Scientist: The target is the Next to BRCA1 central domain-containing protein from Caloramator quimbayensis.

Target sequence: MSKLSQYNALINSDINEIIMHPNEINKIKIKVRNTGTMTWIPQKEKSINISYHILDRNGKTILRDGERTGLPYAIRTGEEALIDMKLKSPDTEGSYKIEIDMVHEGVTWFEQKGSKTLIINLEVKK

Starting nanobody, numbered sequentially along the chain: QVQLVETGGGLVQPGGSLRLSCTASGFTFSDDFMTWYRQAPGKQRELVAVIFIRDDIINYTDSVRGRFTISRDNTKNMVYLQMNSLKPEDTAVYYCNVGFTDSWGQGTQVTVSS

Modelled complex:
């Protein structure tokens, strides 16, 4: 049986590497497409947001709950949106990975339902 | 202008199977996905299944997962919905759609009753 879910997204970016200072807040452009069967509705209790985990260079999670960025409008199945996602860098210099995912607040991360994430390299240096 | 024709509906007993077909013509294609919707009496139209051809992604609403299978004939702009283990709550008029077209077919009635 397929483990297909109503929670599914395609997440893409033109950026594959980011350089930031420690504790810097930046915005990066991320394109998302709703490939699930449920409309994503912003500003509802238990809203759907884009966010990320921060991983070390070996893929170990060092920050599970990244900054949340809300959707600009409701995104129906098949629709795309370009989102300026908030990103806060770690306070320690080093090489990291950013695992970008959608989250239904209080319910699930989309990856937990089989949605693929987007991984971008992050270098933090002074 | 897109024209959509749904076929294959009918009356079946609970636990039965039906295979729906959708033919699309007059197609102005801005997106590469196809959907099945259903509308039961007194309810809003709900999305049942979606297929994204270019990305090879298929998803279902939770109530039909494991029982329904969407597929496409890539050469003919035809979409199918195989419905197994049918339940009375699957009773509805079923519609296909292509991308975000505003055009709808007449749909095909599926009735699941003893």
């Amino acid at each position: 049986m397929s483990k297909l879910s109503q929670y599914n997204a395609l997440i893409n970016s033109d950026i594959n590497e980011i350089i930031m200072h420690p504790n810097e807040i930046n915005k990066i452009k991320i394109k998302v497409r709703n490939t699930g069967t449920m409309t994503w509705i912003p500003q509802k209790e238990k809203s759907i947001n884009i966010s990320y985990h921060i991983l070390d260079r070996n893929g170990k999670t060092i920050l599970r709950d990244g900054e949340r960025t809300g959707l600009p409008y409701a995104i129906r199945t098949g629709e795309e949106a370009l989102i300026d996602m908030k990103l806060k860098s770690p306070d320690t210099e080093g090489s990291y990975k950013i695992e970008i995912d959608m989250v239904h607040e209080g319910v699930t991360w989309f990856e937990q339902k089989g949605s693929k994430t987007l991984i971008i390299n992050l270098e933090v240096k002074k | 202008q897109v024209q959509l024709v749904e076929t294959g509906g009918g009356l079946v007993q609970p636990g039965g199977s039906l295979r729906l077909s959708c033919t699309a013509s007059g197609f102005t294609f801005s997106d590469d996905f196809m959907t099945w919707y259903r509308q039961a009496p007194g309810k809003q139209r709900e999305l049942v299944a979606v297929i994204f051809i270019r990305d090879d992604i298929i998803n279902y609403t939770d109530s039909v997962r494991g029982r329904f299978t969407i597929s496409r004939d890539n050469t003919k702009n035809m979409v199918y919905l195989q419905m197994n283990s049918l339940k009375p709550e699957d009773t509805a008029v079923y519609y296909c759609n292509v991308g975000f077209t505003d055009s709808w077919g007449q749909g095909t009635q599926v009735t699941v009753s003893s």

Colleague: Every structure and effect on binding here is computed, not measured.

Scientist: The first variant is N59H, in the binder's CDR2. Asn59 hydrogen-bonds to the backbone of the target's Ser5 and Thr35 and rests against Asn8 and Gly36. How does histidine fare?

Colleague: It is far inferior by the score, with no reliable binding pose. Histidine can form hydrogen bonds, but its ring may be too bulky so close to the target's backbone.

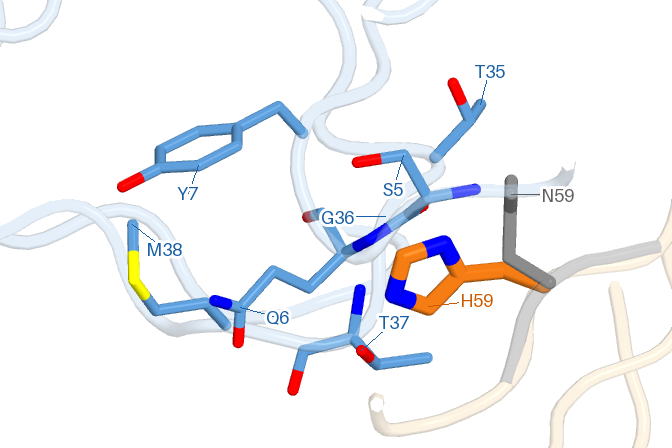
N59H overlaid on the earlier pose near target Ser5, Thr35 and Gly36, with the old side chain gray, the new one orange and target residues blue. Throughout, dashed lines are the polar contacts of just the one model drawn; the text goes by what most predictions agree on, which may be fewer bonds.

Scientist: What about F52Q? Phe52, also in CDR2, lies against the target's Arg33, Thr35, Thr77 and Gly78.

Colleague: That variant is expected to be a much weaker binder, and its placement is uncertain. A flexible, polar amide probably cannot replace a flat ring spanning two stretches of the target chain.

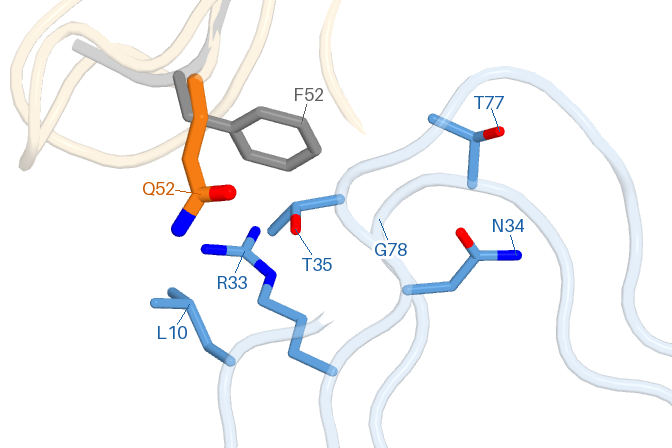
F52Q overlaid on the earlier pose, with target Arg33, Thr35, Thr77 and Gly78.

Scientist: In CDR3, Phe100 touches the target's Gly78 and Glu79. What does F100G do?

Colleague: The score is essentially unchanged, so the starting design remains the baseline. Gly100 makes no lasting contact, and the binder's Asn59 loses its hydrogen bond to target Ser5 and its contact with Gly36. The ring seems to contribute little overall.

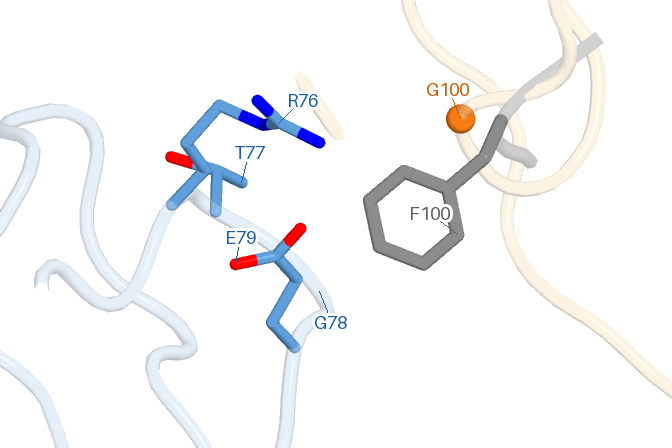
F100G beside target Arg76, Thr77, Gly78 and Glu79.

Scientist: And F100W, replacing that same ring beside target Gly78 and Glu79?

Colleague: By the score it is inferior, and no dependable pose emerges. Perhaps this spot can go unfilled but cannot accommodate a larger ring.

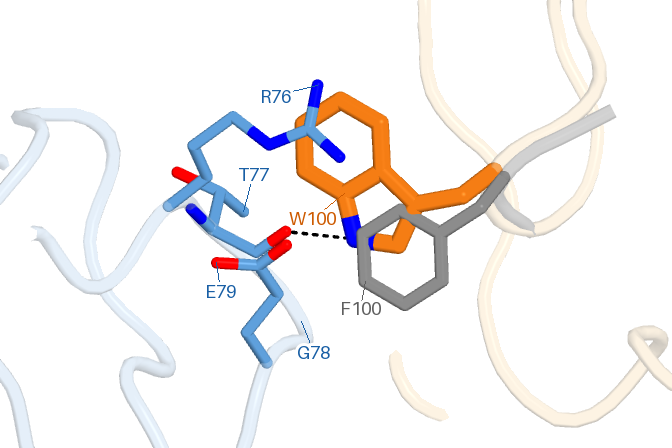
F100W with target residues Arg76 through Glu79.

Scientist: F52I puts a branched hydrocarbon where the ring meets target Arg33, Thr35, Thr77 and Gly78. What happens?

Colleague: Predicted binding is much weaker, with no settled pose. Being hydrophobic is apparently not enough. The broad aromatic face probably matters, since it can lie flat against a glycine and along an arginine.

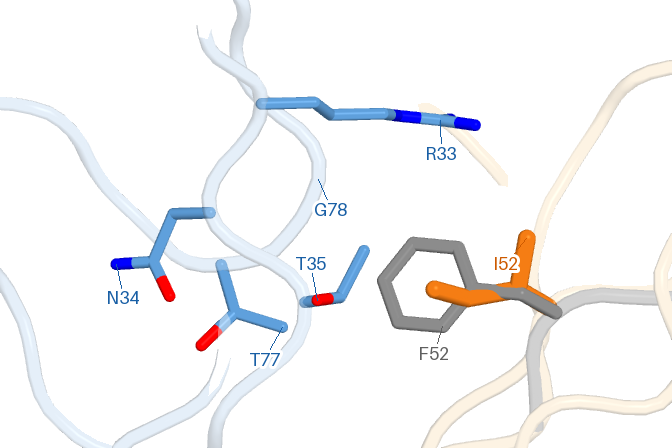
F52I superimposed on the earlier pose near target Arg33, Thr35, Thr77 and Gly78.

Scientist: Next is I57V, in CDR2. Ile57 makes contact with the target's Leu10 and Thr35.

Colleague: Valine is far inferior by the score, and the binder cannot be placed with confidence. Only one methyl group is removed, but isoleucine may need its full length to reach that patch.

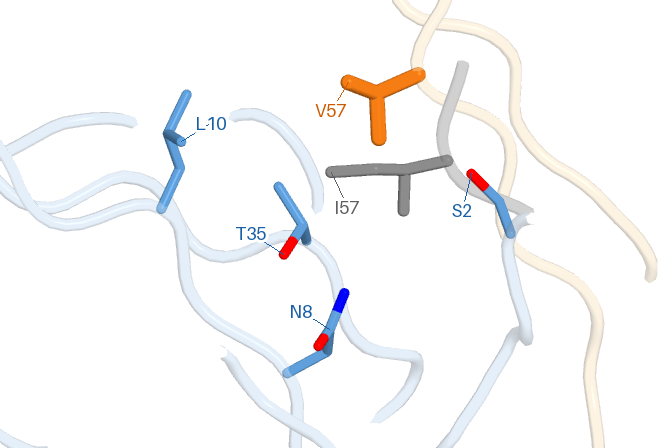
I57V with target Asn8, Leu10 and Thr35.

Scientist: How about N59F, replacing the amide that bonds to the backbone of target Ser5 and Thr35?

Colleague: Expect a much weaker binder, without a trustworthy pose. Phenylalanine's side chain cannot make those hydrogen bonds, and it likely crowds the site too.

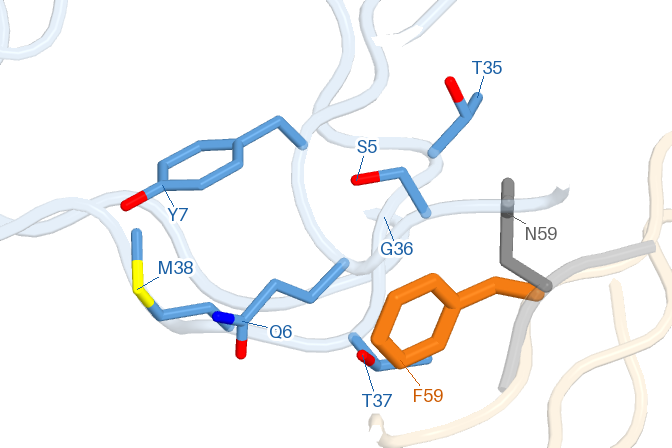
N59F overlaid on the earlier pose near target Ser5, Thr35, Gly36 and Thr37.

Scientist: F52S swaps the ring covering target Arg33, Thr35, Thr77 and Gly78 for a small hydroxyl side chain. The result?

Colleague: It is far inferior to the baseline by the score, and the pose is unresolved. Serine would leave most of that surface uncovered, which supports the idea that the ring is an anchor.

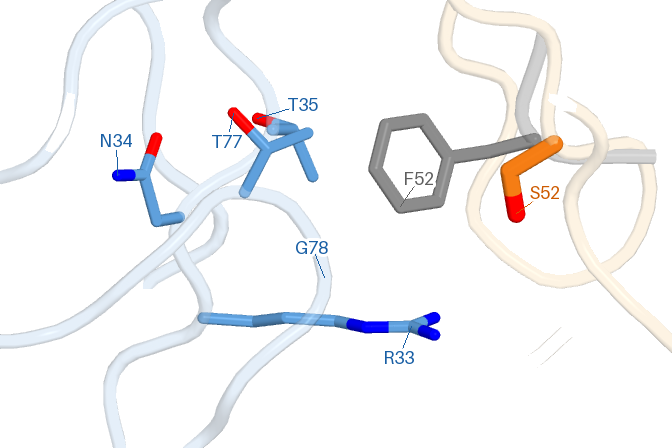
F52S placed on the earlier pose, with target Arg33, Thr35, Thr77 and Gly78.

Scientist: F100Y adds a hydroxyl to the ring touching target Gly78 and Glu79. How does that compare?

Colleague: It is expected to be a weaker binder and has no convincing pose. As with tryptophan, extra size or a polar group may fit poorly here, though there are no reliable contacts to confirm it.

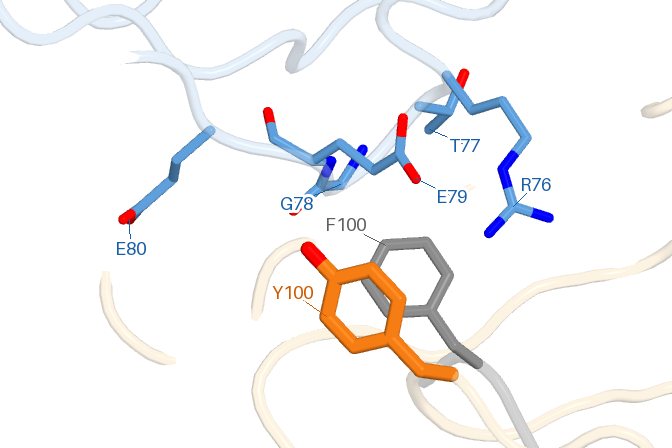
F100Y overlaid on the earlier pose beside target Arg76 through Glu80.

Scientist: Then N59T. Threonine offers a hydroxyl where asparagine bonds to target Ser5 and Thr35 and meets Asn8 and Gly36.

Colleague: The score marks it as far inferior, and the docking is uncertain. Threonine is small and polar, but it branches right next to the main chain, and that methyl group may not fit.

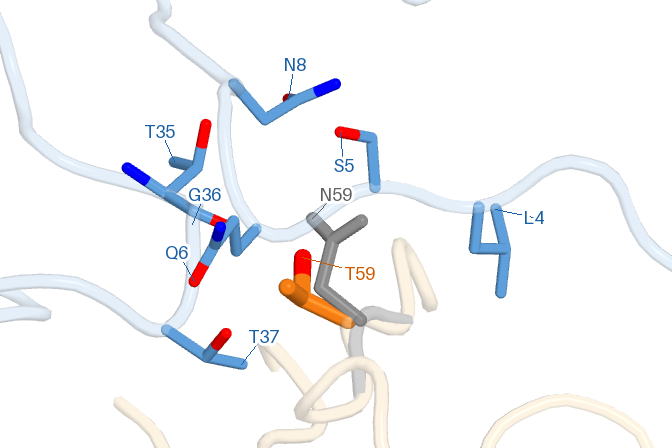
N59T superimposed on the earlier pose near target Ser5, Asn8, Thr35 and Gly36.

Scientist: In CDR1, Asp31 forms a salt bridge with the target's Arg33. What does D31E give?

Colleague: A variant that is expected to be a stronger binder, and it becomes the baseline. Glu31 itself has no persistent target contact. Instead, the binder's neighboring Asp32 takes over the salt bridge to Arg33. The benefit may come from a loop adjustment that presents a better-placed acid.

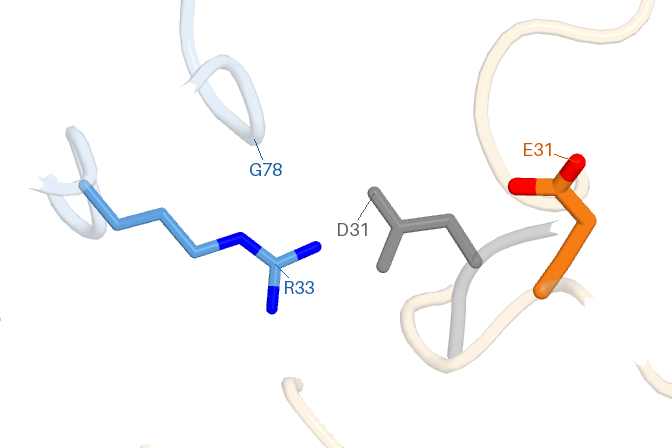
D31E with target Arg33 and Gly78.

Scientist: With Glu31 carried forward, the next change is V50I. Val50, in CDR2, sits against the target's Thr77.

Colleague: This one is far inferior by the score, with no reliable pose. Valine may already fit snugly, leaving no room for another methyl group.

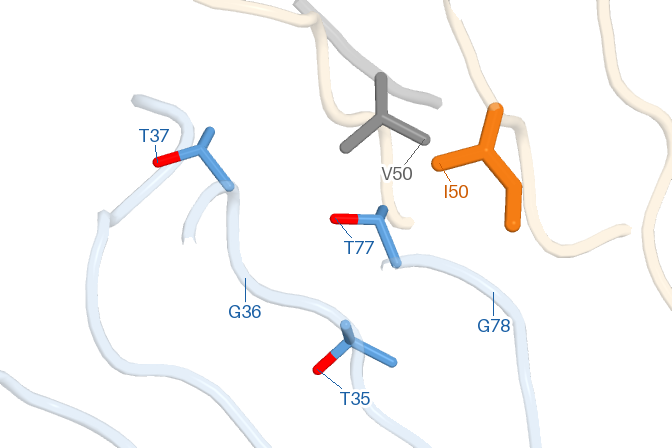
V50I beside target Thr35, Gly36, Thr37 and Thr77.

Scientist: And N59R? In this baseline, Asn59 bonds to the backbone of target Ser5 and Thr35, and nestles against Ser5, Asn8 and Gly36.

Colleague: Binding is predicted to be much weaker, and no clear placement is found. Arginine has plenty of hydrogen-bond donors, but its long, charged side chain is probably too much for this space.

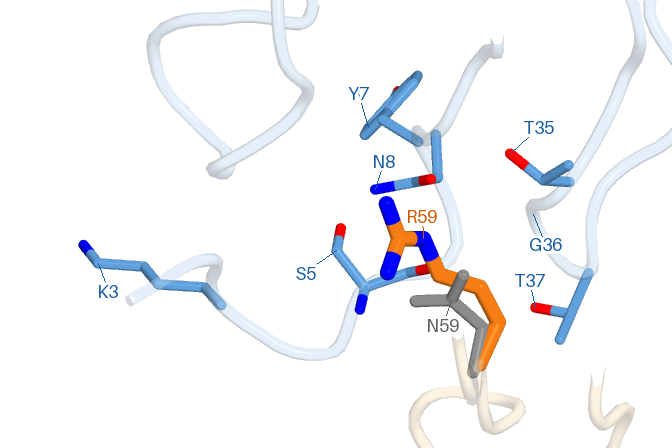
N59R overlaid on the earlier pose near target Ser5, Asn8, Thr35 and Gly36.

Scientist: What about I57S, at the isoleucine that meets target Leu10 and Thr35 in the starting design?

Colleague: By the score it is far inferior, and its pose is doubtful. Serine is shorter and polar. Together with valine, it suggests that this position needs a hydrophobic side chain with enough reach.

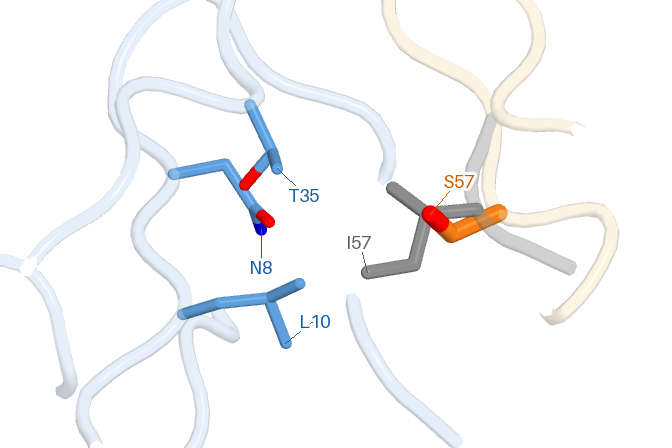
I57S placed on the earlier pose, with target Asn8, Leu10 and Thr35.

Scientist: Now N59S, trading the amide that bonds to target Ser5 and Thr35 for a hydroxyl. How does it fare?

Colleague: It is far superior by the score and becomes the baseline. Ser59 keeps the hydrogen bond to the Thr35 backbone, loses the one to Ser5, and touches target Leu4 and Gly36. In the binder's framework, Thr61 gains a backbone hydrogen bond to target Thr37, while Arg65 shifts from target Leu4 to Ser5. The binder's Phe100 loses a contact with target Arg76.

My inference is that a small, unbranched polar residue lets the surfaces settle together while keeping a backbone bond. That would also explain why threonine and the larger residues fare poorly.

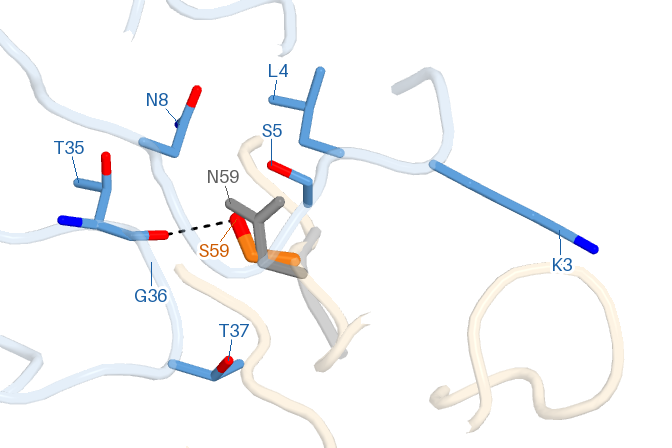
N59S with target Leu4, Ser5, Thr35, Gly36 and Thr37.

Scientist: The baseline now carries D31E+N59S. V50T replaces the valine against target Thr77 with a residue of similar shape.

Colleague: It is expected to be a much weaker binder, and the model cannot settle on a pose. A hydroxyl in place of a methyl may be buried without a partner. Taken with isoleucine, this suggests that both size and nonpolar character matter.

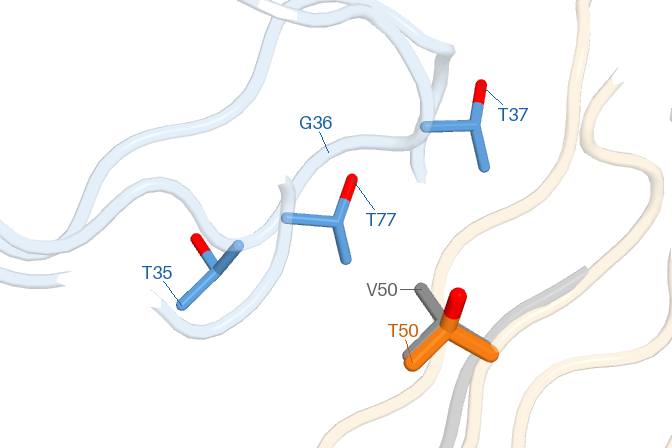
V50T overlaid on the earlier pose near target Thr37 and Thr77.

Scientist: E31D restores the original aspartate, at a position where Glu31 has no lasting target contact. What follows?

Colleague: The score is about level, so the baseline keeps Glu31. Asp31 makes no lasting contact either, while the binder's Asp56 and Ile58 pick up contacts with target Met1. With Ser59 present, the earlier advantage of glutamate is no longer apparent, and the contacts do not explain why.

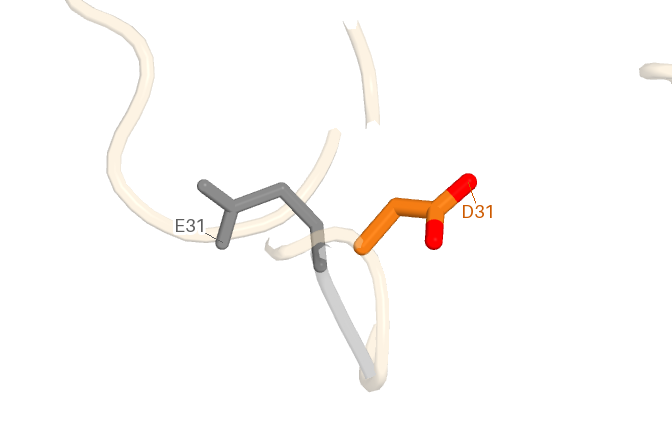
E31D, with no target residue close enough to be drawn.

Scientist: What does F100L do, putting leucine where the ring touches target Gly78 and Glu79?

Colleague: Predicted binding is much the same, and Phe100 stays. Leu100 touches only Glu79, and the binder's Asp56 gains a contact with target Met1. Like glycine, leucine suggests that this position tolerates something smaller than phenylalanine.

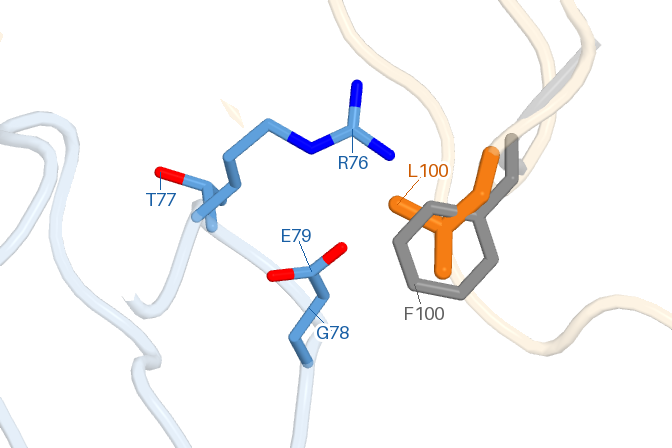
F100L beside target Arg76, Thr77, Gly78 and Glu79.

Scientist: In CDR1, the binder's Phe33 rests on the target's Gly78. How does F33S compare?

Colleague: It is inferior by the score. Ser33 makes no stable contact, and the binder's Phe100 gains target Thr77 but loses Glu79. The Phe33 ring probably helps cover Gly78 and may also hold Phe100 in position.

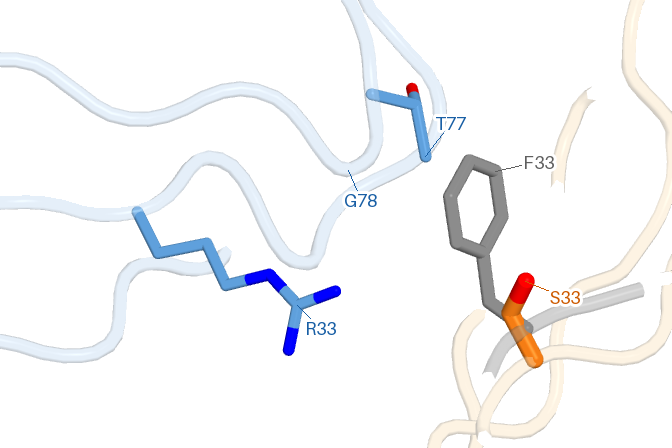
F33S with target Arg33, Thr77 and Gly78.

Scientist: Which design is best overall?

Colleague: The one carrying D31E+N59S. It is far superior to the start by the score, and its interface is predicted with confidence.

Final sequence: QVQLVETGGGLVQPGGSLRLSCTASGFTFSEDFMTWYRQAPGKQRELVAVIFIRDDIISYTDSVRGRFTISRDNTKNMVYLQMNSLKPEDTAVYYCNVGFTDSWGQGTQVTVSS

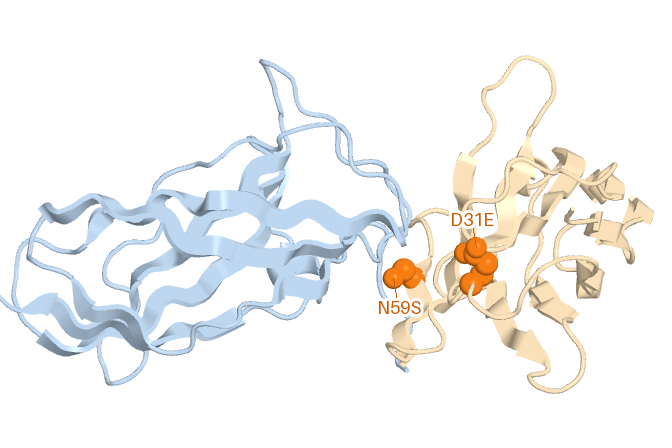
The final complex, with the target pale blue, the binder pale orange and the side chains that differ from the start as orange spheres.

Scientist: So what does this target want from a binder?

Colleague: The predictions favor a closely fitted CDR2. They favor Phe52 across target Arg33, Thr35, Thr77 and Gly78, nonpolar Val50 against Thr77, and the full length of Ile57 against Thr35. At binder position 59 they prefer small, unbranched serine, bonding to the target's Thr35 backbone. In CDR1, they favor the Phe33 ring over target Gly78.

In the final model, the binder's Asp32 and Asp55 form salt bridges with target Arg33. Binder residues 58 to 62 and Arg65 hold the target's N-terminal stretch, partly through backbone hydrogen bonds, and Leu47 meets target Thr37 and Thr77. None of those positions is varied except 59, so their individual worth is untested.

Binder position 31 accepts either acid once Ser59 is present, and position 100 tolerates glycine or leucine. The predictions argue against tryptophan or tyrosine at 100, bulk or branching at 59, a larger or polar residue at 50, a shorter one at 57, and removing the ring at 33 or 52.